Interviewer: A lone tryptophan sits among tyrosines and acidic loop residues at a site on gamma-glutamylcyclotransferase from Pseudalkalibacillus caeni, the target for a 67-residue minibinder.

The target sequence is: MLSDRIPFFIYGSLRKSFENHDAYLKGKIDKEIPAEIKGTLYEVKDEYYPCLVKGKGIVIGEVVYPAEGHYNQVLKMLDQLEDYDCNNPENSLYIREKVEVETSGPERVTAWTYYWNNQLPIGVKVESGDWKKHREK

The starting binder is: QEISPMDRAIIEKLSKVVAYRLKRLKSPEDKEKLVEEHEKRHSKGNLSEAAVSLLKEVFRALLAASQ

Modelled complex:
């Protein structure tokens, strides 16, 4: 069992307006709050997936809190979807790490998020930091 | 043997991941190792048995095409 049961910051295809949100998260999430983190967002070349890199920019997303009894299901599903293997992180597509999240609320939030493996190439920068706006063009 | 929409979406994304990663490798042995690791990694997840079988079939097709 993981040592921390903290929420998740999502910035890509799992955000509420995307079809994957309903496929993976509906019925498993207690609350979902607009949020942002420090970082830089890129697209993967010729793919419809974003990649998050550490950096000085702002990335727009949501912090999601799994409902009671669903935390481990959500964690396992997200790790699988993002190709994260904690036993072999160098061969993972994304790496799960903690991040400090800014919300409209007064409290500081620490969440899990998925950073692009820095051994892999990146594509075009998403200047807005907002994958939803980027996909809306 | 139906595969759920969720399992199909996972297979589709992971297929793109493996294809992407295979393009970066030159050694046939390294390509085989990559595919073996991903087969093992994703056989232990939440995928149904039918979904795991399809995933392995797709990964092996991608490996063959990458040669």
């Amino acid at each position: 069992m993981l040592s921390d049961r903290i929420p998740f910051f999502i910035y890509g295809s799992l955000r509420k307006s995307f079809e994957n949100h309903d496929a993976y998260l509906k019925g498993k999430i207690d609350k979902e709050i607009p949020a942002e983190i420090k970082g830089t967002l890129y697209e993967v070349k010729d793919e419809y997936y974003p990649c998050l890199v550490k950096g000085k920019g702002i990335v727009i997303g949501e912090v999601v809190y799994p409902a009671e009894g669903h935390y481990n299901q959500v964690l396992k599903m997200l790790d699988q979807l993002e190709d994260y293997d904690c036993n072999n992180p160098e061969n993972s597509l994304y790496i799960r790490e903690k991040v400090e999240v800014e919300t409209s609320g007064p409290e500081r939030v620490t969440a899990w998020t998925y950073y692009w493996n820095n051994q892999l190439p990146i594509g075009v920068k998403v200047e807005s930091g907002d994958w939803k706006k980027h996909r809306e063009k | 043997q139906e595969i759920s929409p969720m399992d199909r979406a996972i297979i589709e994304k992971l297929s793109k991941v493996v294809a992407y990663r295979l393009k970066r490798l030159k050694s046939p042995e390294d390509k085989e190792k990559l595919v073996e690791e991903h087969e093992k990694r994703h056989s232990k997840g939440n995928l149904s048995e039918a979904a795991v079988s399809l995933l392995k079939e797709v990964f092996r097709a991608l490996l063959a095409a990458s040669q």

Designer: All the structures and binding outcomes here are computed, not measured. Each design mutates the best binder so far, the template, and is compared with it. The starting template has no reliable placement on the target.

Interviewer: What is your best estimate: does R24Y/G45H strengthen, weaken or preserve binding?

Designer: Preserves it, by this estimate. With or without these new rings in helix 1 and the loop, the binder has no settled position, so there are no contacts to interpret.

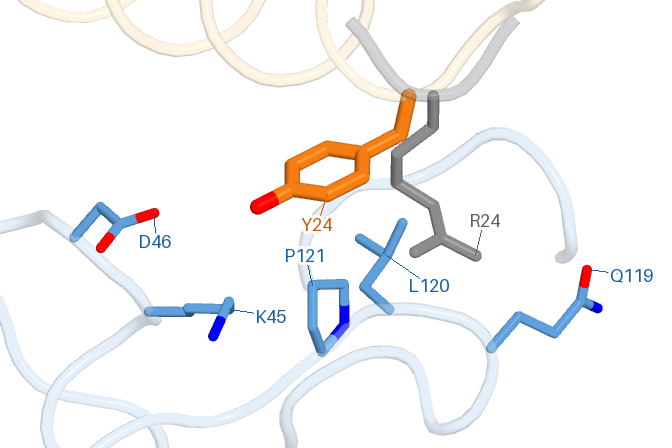
R24Y near target K45, D46 and P121, with the old side chain gray, the new one orange and target residues blue. Here and below, any dashes link polar atoms that lie close in one sampled model; the text counts only contacts that most of the models share.

Interviewer: Does H38M make it a weaker binder?

Designer: Not weaker, just about equivalent in the prediction. A flexible, nonpolar methionine in helix 2 leaves the placement uncertain, and the template stays.

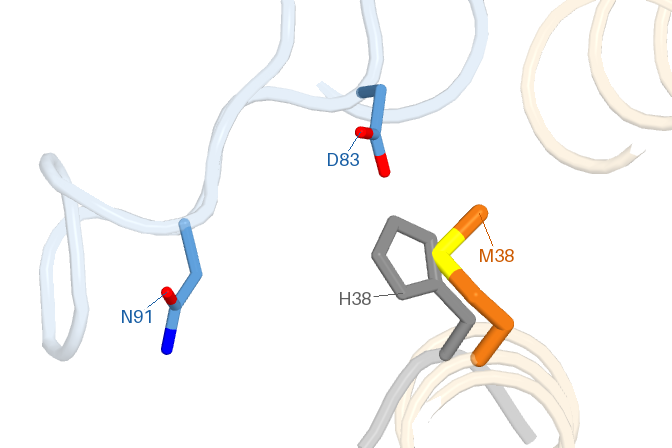
H38M with target D83 and N91.

Interviewer: Up, down or flat: how does R24K/L47F affect binding?

Designer: Flat, as modelled. Lysine keeps the positive charge in helix 1 and phenylalanine enlarges a nonpolar loop residue, but no clear binding mode emerges.

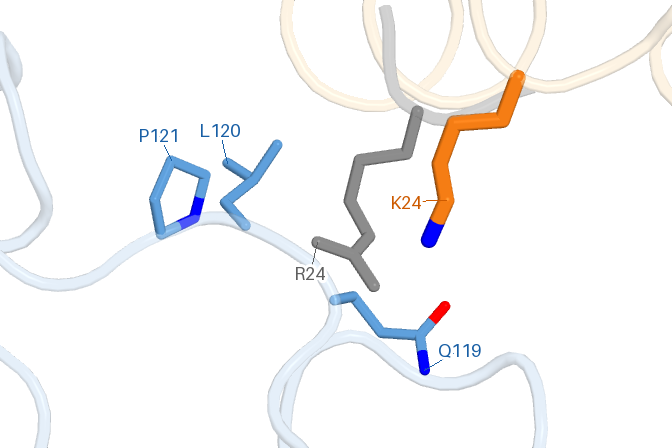
R24K beside target Q119, L120 and P121.

Interviewer: What is your estimate for V17I/E37V?

Designer: It weakens predicted binding. Helix 1 gains a little bulk and helix 2 loses a negative charge. Neither version docks convincingly, so contacts cannot explain the drop.

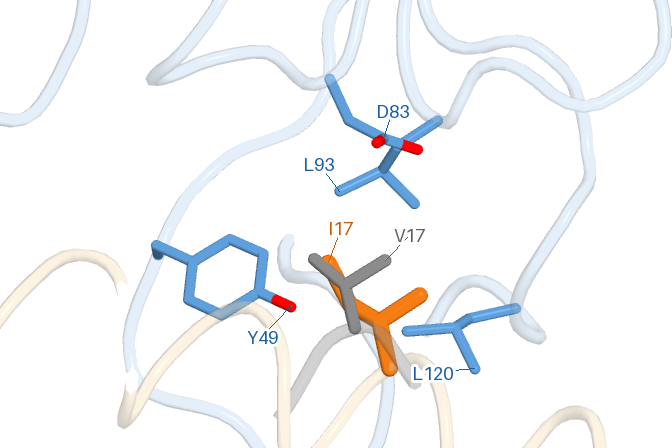
V17I with target Y49, D83 and L93.

Interviewer: Is the binder weaker with V17R/H38R?

Designer: Not weaker; predicted stronger, in fact, and now with a defined position. In helix 1, R17 forms a salt bridge with target E82, hydrogen-bonds to the backbone of target L81, and rests against target Y49, L93 and Y94. In helix 2, R38 pairs with target D83. Long, positive side chains appear to suit this acidic patch, though I cannot divide the credit between them. Both enter the template.

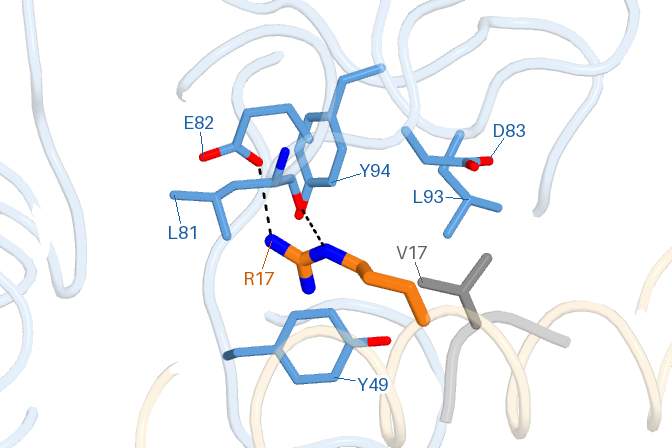
V17R among target Y49, L81, E82, L93 and Y94.

Interviewer: Up, down or flat for M6A/R38Q?

Designer: Down, in the prediction, and the placement becomes uncertain again. In the template, M6 of helix 1 touches target A23, while R38 pairs with target D83. Alanine has less reach and glutamine has no charge, so either mutation could be responsible.

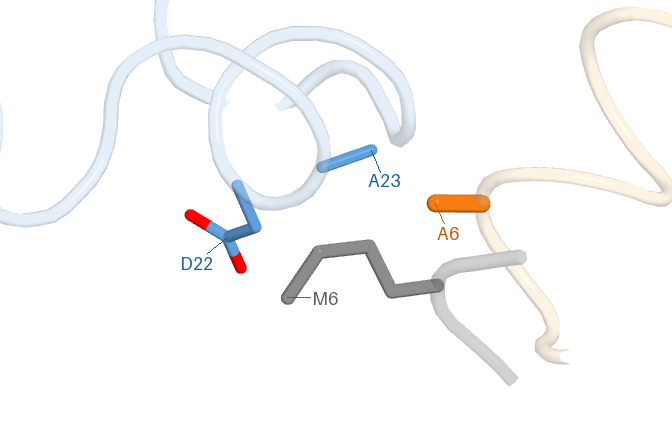
M6A near target D22 and A23.

Interviewer: Would you expect R21Q/N46M to strengthen, weaken or preserve binding?

Designer: Strengthen, by this estimate. In helix 1, Q21 stays against target L93 but gives up arginine's contacts with target N91. In the loop, N46 only grazes target Q73, whereas M46 lies along target Q73, K76 and M77, and its backbone hydrogen-bonds to target Q80.

Elsewhere, binder R41 gains a hydrogen bond to the backbone of target D83, while binder M6 and R17 lose some packing. A better seated loop may explain the gain, but the mutations come together, and both carry forward.

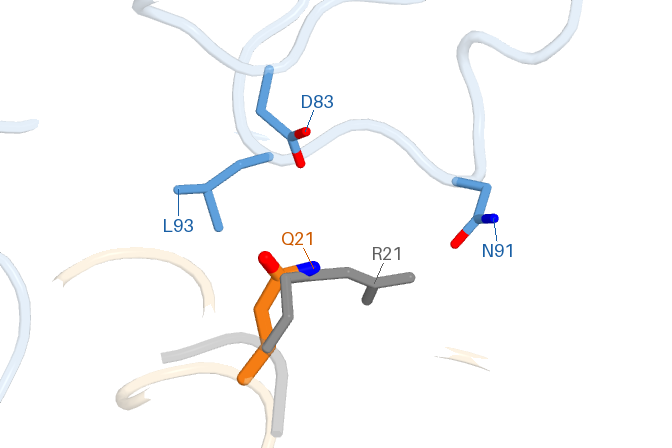
R21Q with target D83, N91 and L93.

Interviewer: Does Y20F make this a weaker binder?

Designer: Yes, weaker as modelled. Y20, in helix 1, contacts target V44, E47, L93 and the tryptophan, W116. Phenylalanine keeps target V44 and W116 but trades the other two for target P121. Only the hydroxyl is removed, so it may help position the ring on this partly polar surface. Tyrosine stays.

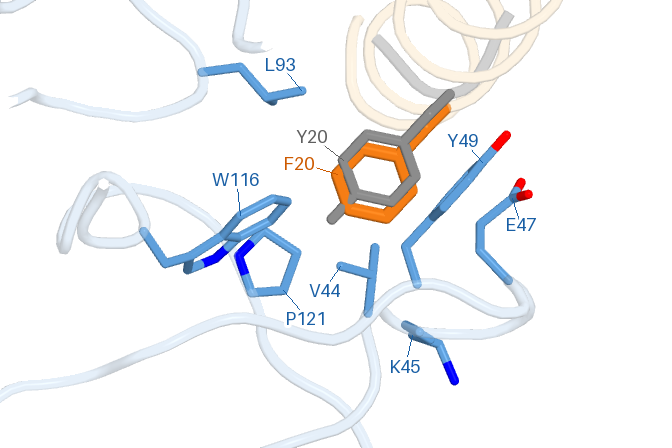
Y20F among target V44, E47, L93, W116 and P121.

Interviewer: Which way does binding go with E37V/R41Q?

Designer: Far down, by prediction, with no dependable placement left. Both positions are in helix 2. The template's E37 only brushes target N88 and N91, but its R41 forms salt bridges with target D83 and D85 and hydrogen-bonds to the target backbone at D83 and N91. Neutral glutamine cannot form salt bridges, which makes it the likelier cause.

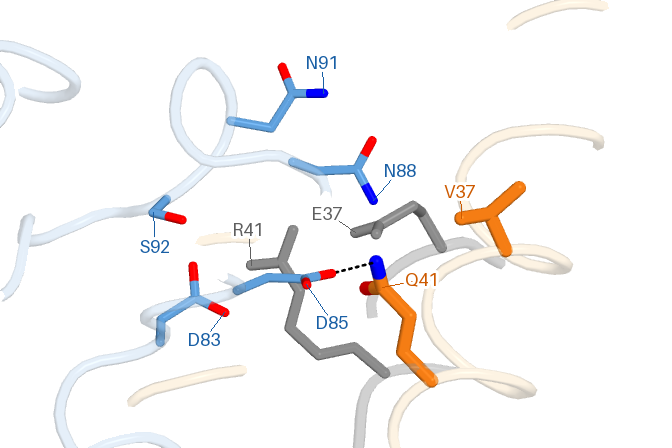
R41Q and E37V with target D83, D85, N88 and N91.

Interviewer: And your best estimate for M46V?

Designer: It strengthens computed binding and joins the template. This loop residue keeps its contacts with target K76 and M77 and its backbone hydrogen bond to target Q80. It lets go of target Q73, and binder I10 loses touch with target Q80. The contacts don't explain the gain; perhaps a short, branched side chain restrains the loop.

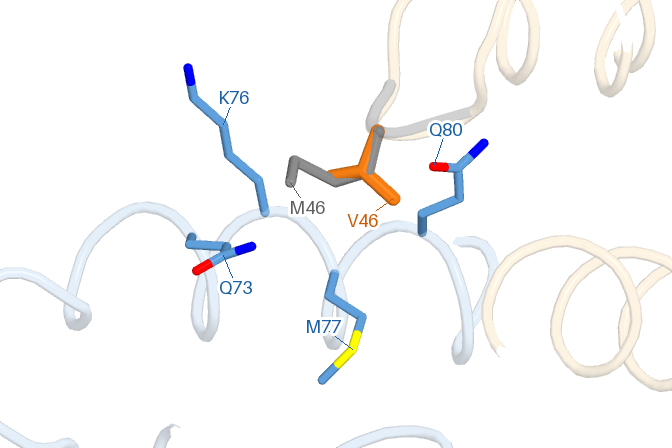
M46V beside target Q73, K76, M77 and Q80.

Interviewer: Does R38A/L47H weaken the binder?

Designer: Yes, it is predicted to be much weaker, and its position is no longer clear. Loop residue L47 hardly meets target Q80, whereas binder R38 lies against target D83, pairs with its charge and hydrogen-bonds to the backbone of target N91. Losing that arginine probably matters more, although this pair cannot show it.

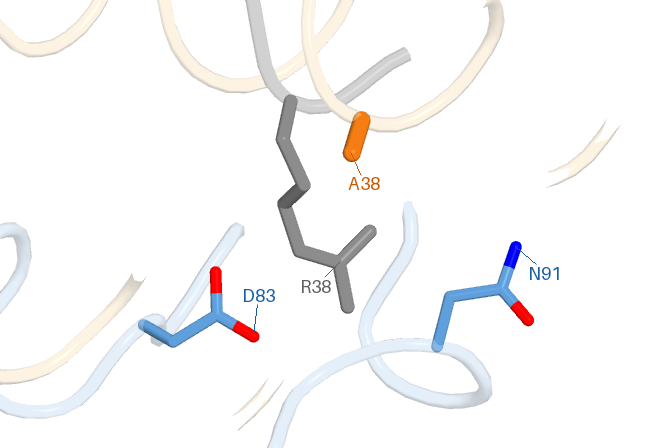
R38A with target D83 and N91.

Interviewer: Up, down or flat with I10M/K13D/R24N?

Designer: Up, by a large predicted margin. All three lie in helix 1. M10 keeps isoleucine's contacts with target Y24 and L81, extends to target M77 and Q80, and hydrogen-bonds through its backbone to target Y24. D13 stays against target L81 and replaces lysine's hydrogen bond to target S13 with bonds to target N20 and Y24. Binder N24 touches target P121, as the arginine does.

Nearby, binder L14 gains target L81, and binder Y20 bonds to the backbone of target P121, though it and binder R17 shed some packing. Methionine's reach and aspartate's ability to accept hydrogen bonds plausibly improve the fit, but neither is isolated. The template takes all three.

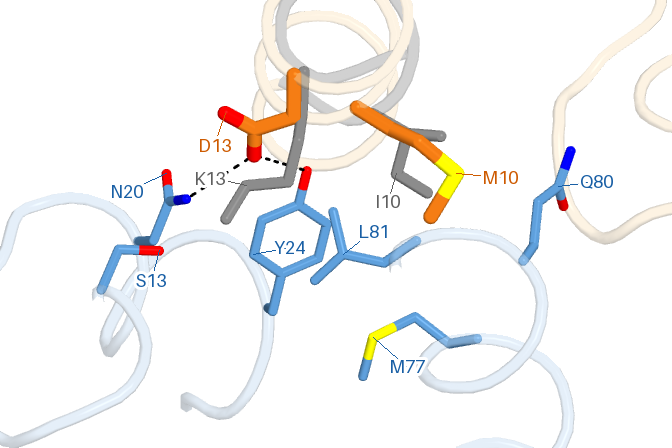
I10M and K13D among target S13, N20, Y24, M77, Q80 and L81.

Interviewer: Does L14V/R41V strengthen, weaken or preserve binding?

Designer: Weakens it greatly, by this estimate. In helix 1, L14 sits against target Q80 and L81, which the shorter valine scarcely reaches. Binder V41 holds no lasting contact, so the salt bridges to target D83 and D85 vanish. Binder R38 and H42 also lose hydrogen bonds, suggesting that the damage spreads along helix 2.

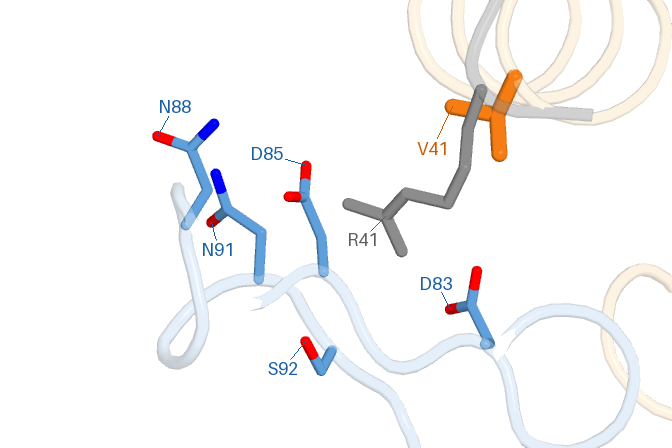
R41V near target D83, D85 and N91.

Interviewer: Is E37M/R41K/V46P a weaker binder?

Designer: Yes, far weaker in the prediction, with no trustworthy docking. Methionine gives up the carboxylate that bonds binder E37 to target N91. Lysine keeps the charge at 41 but lacks arginine's broad hydrogen-bonding group. Proline constrains the loop and removes a backbone NH at a residue whose backbone bonds to target Q80. Any of these could contribute.

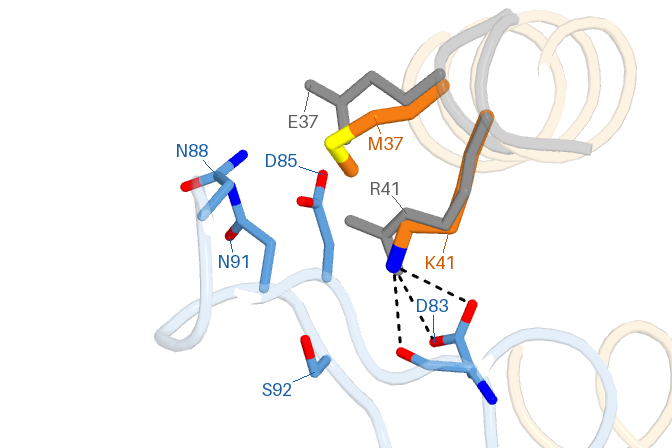
R41K and E37M with target D83, D85, N88 and N91.

Interviewer: Up, down or flat for R38S alone?

Designer: Sharply down, as computed. Serine makes no persistent contact, so arginine's links to target D83 and N91 disappear. Binder R41 also loses its salt bridge to target D85 and its bond to the backbone of target D83. This single mutation suggests that R38 both grips the target and supports its neighbour one helical turn away.

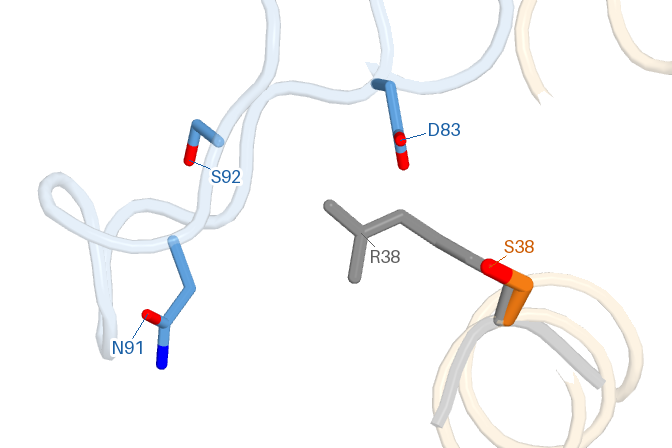
R38S beside target D83, N91 and S92.

Interviewer: What do you estimate for M6F/K23Y/R41A?

Designer: Much weaker predicted binding. In helix 1, F6 keeps methionine's contacts with target Y24 and M77 but loses target A23, and Y23 forfeits lysine's salt bridge to target E47. In helix 2, A41 only skims target D83. Removing charge pairs from both helices is a plausible cause, though the phenylalanine may share the blame.

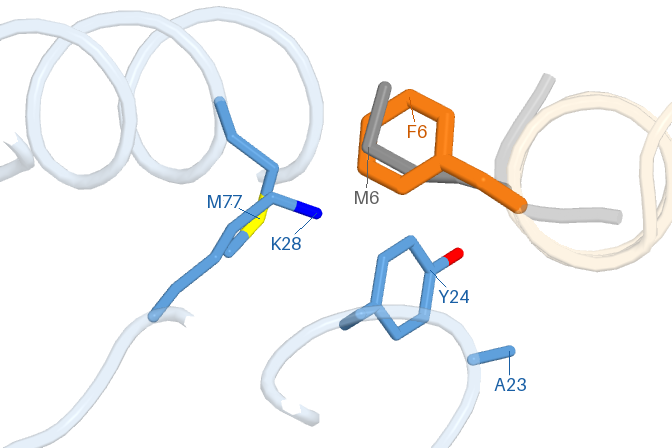
M6F among target A23, Y24, K28 and M77.

Interviewer: Which design is best overall?

Designer: The one carrying I10M/K13D/V17R/R21Q/R24N/H38R/N46V relative to the start. It is predicted to bind far better, with a confidently modelled interface.

Its sequence is: QEISPMDRAMIEDLSKRVAYQLKNLKSPEDKEKLVEEREKRHSKGVLSEAAVSLLKEVFRALLAASQ

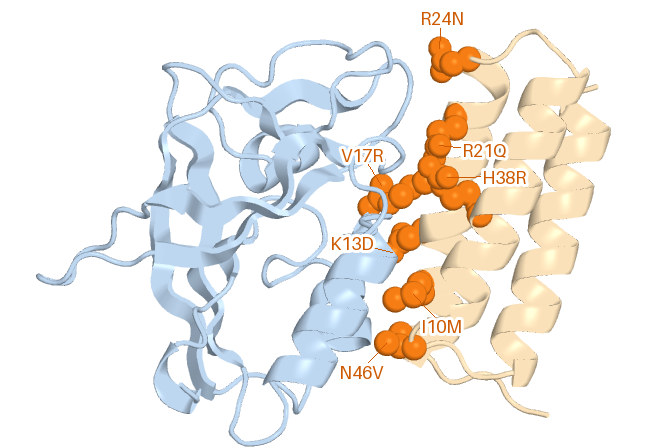
The final complex, with the target pale blue, the binder pale orange and side chains that differ from the start as orange spheres.

Interviewer: So what does this target want from a binder?

Designer: The predictions favor arginines facing its acidic stretch: binder R17 at target E82, R38 at target D83, and R41 across target D83 and D85. The evidence is most direct for R38.

They also favor nonpolar side chains with reach, binder M6, M10 and L14, over the patch formed by target Y24, M77 and L81, with binder D13 accepting hydrogen bonds alongside. Tyrosine is preferred to phenylalanine at binder position 20, against target W116, and valine to methionine at binder position 46, against target K76 and M77.

Above all, they argue against shortening or neutralizing binder R38 and R41. Once the interface is defined, every design replacing either has weaker predicted binding, even one with lysine at 41, although that position never changes alone.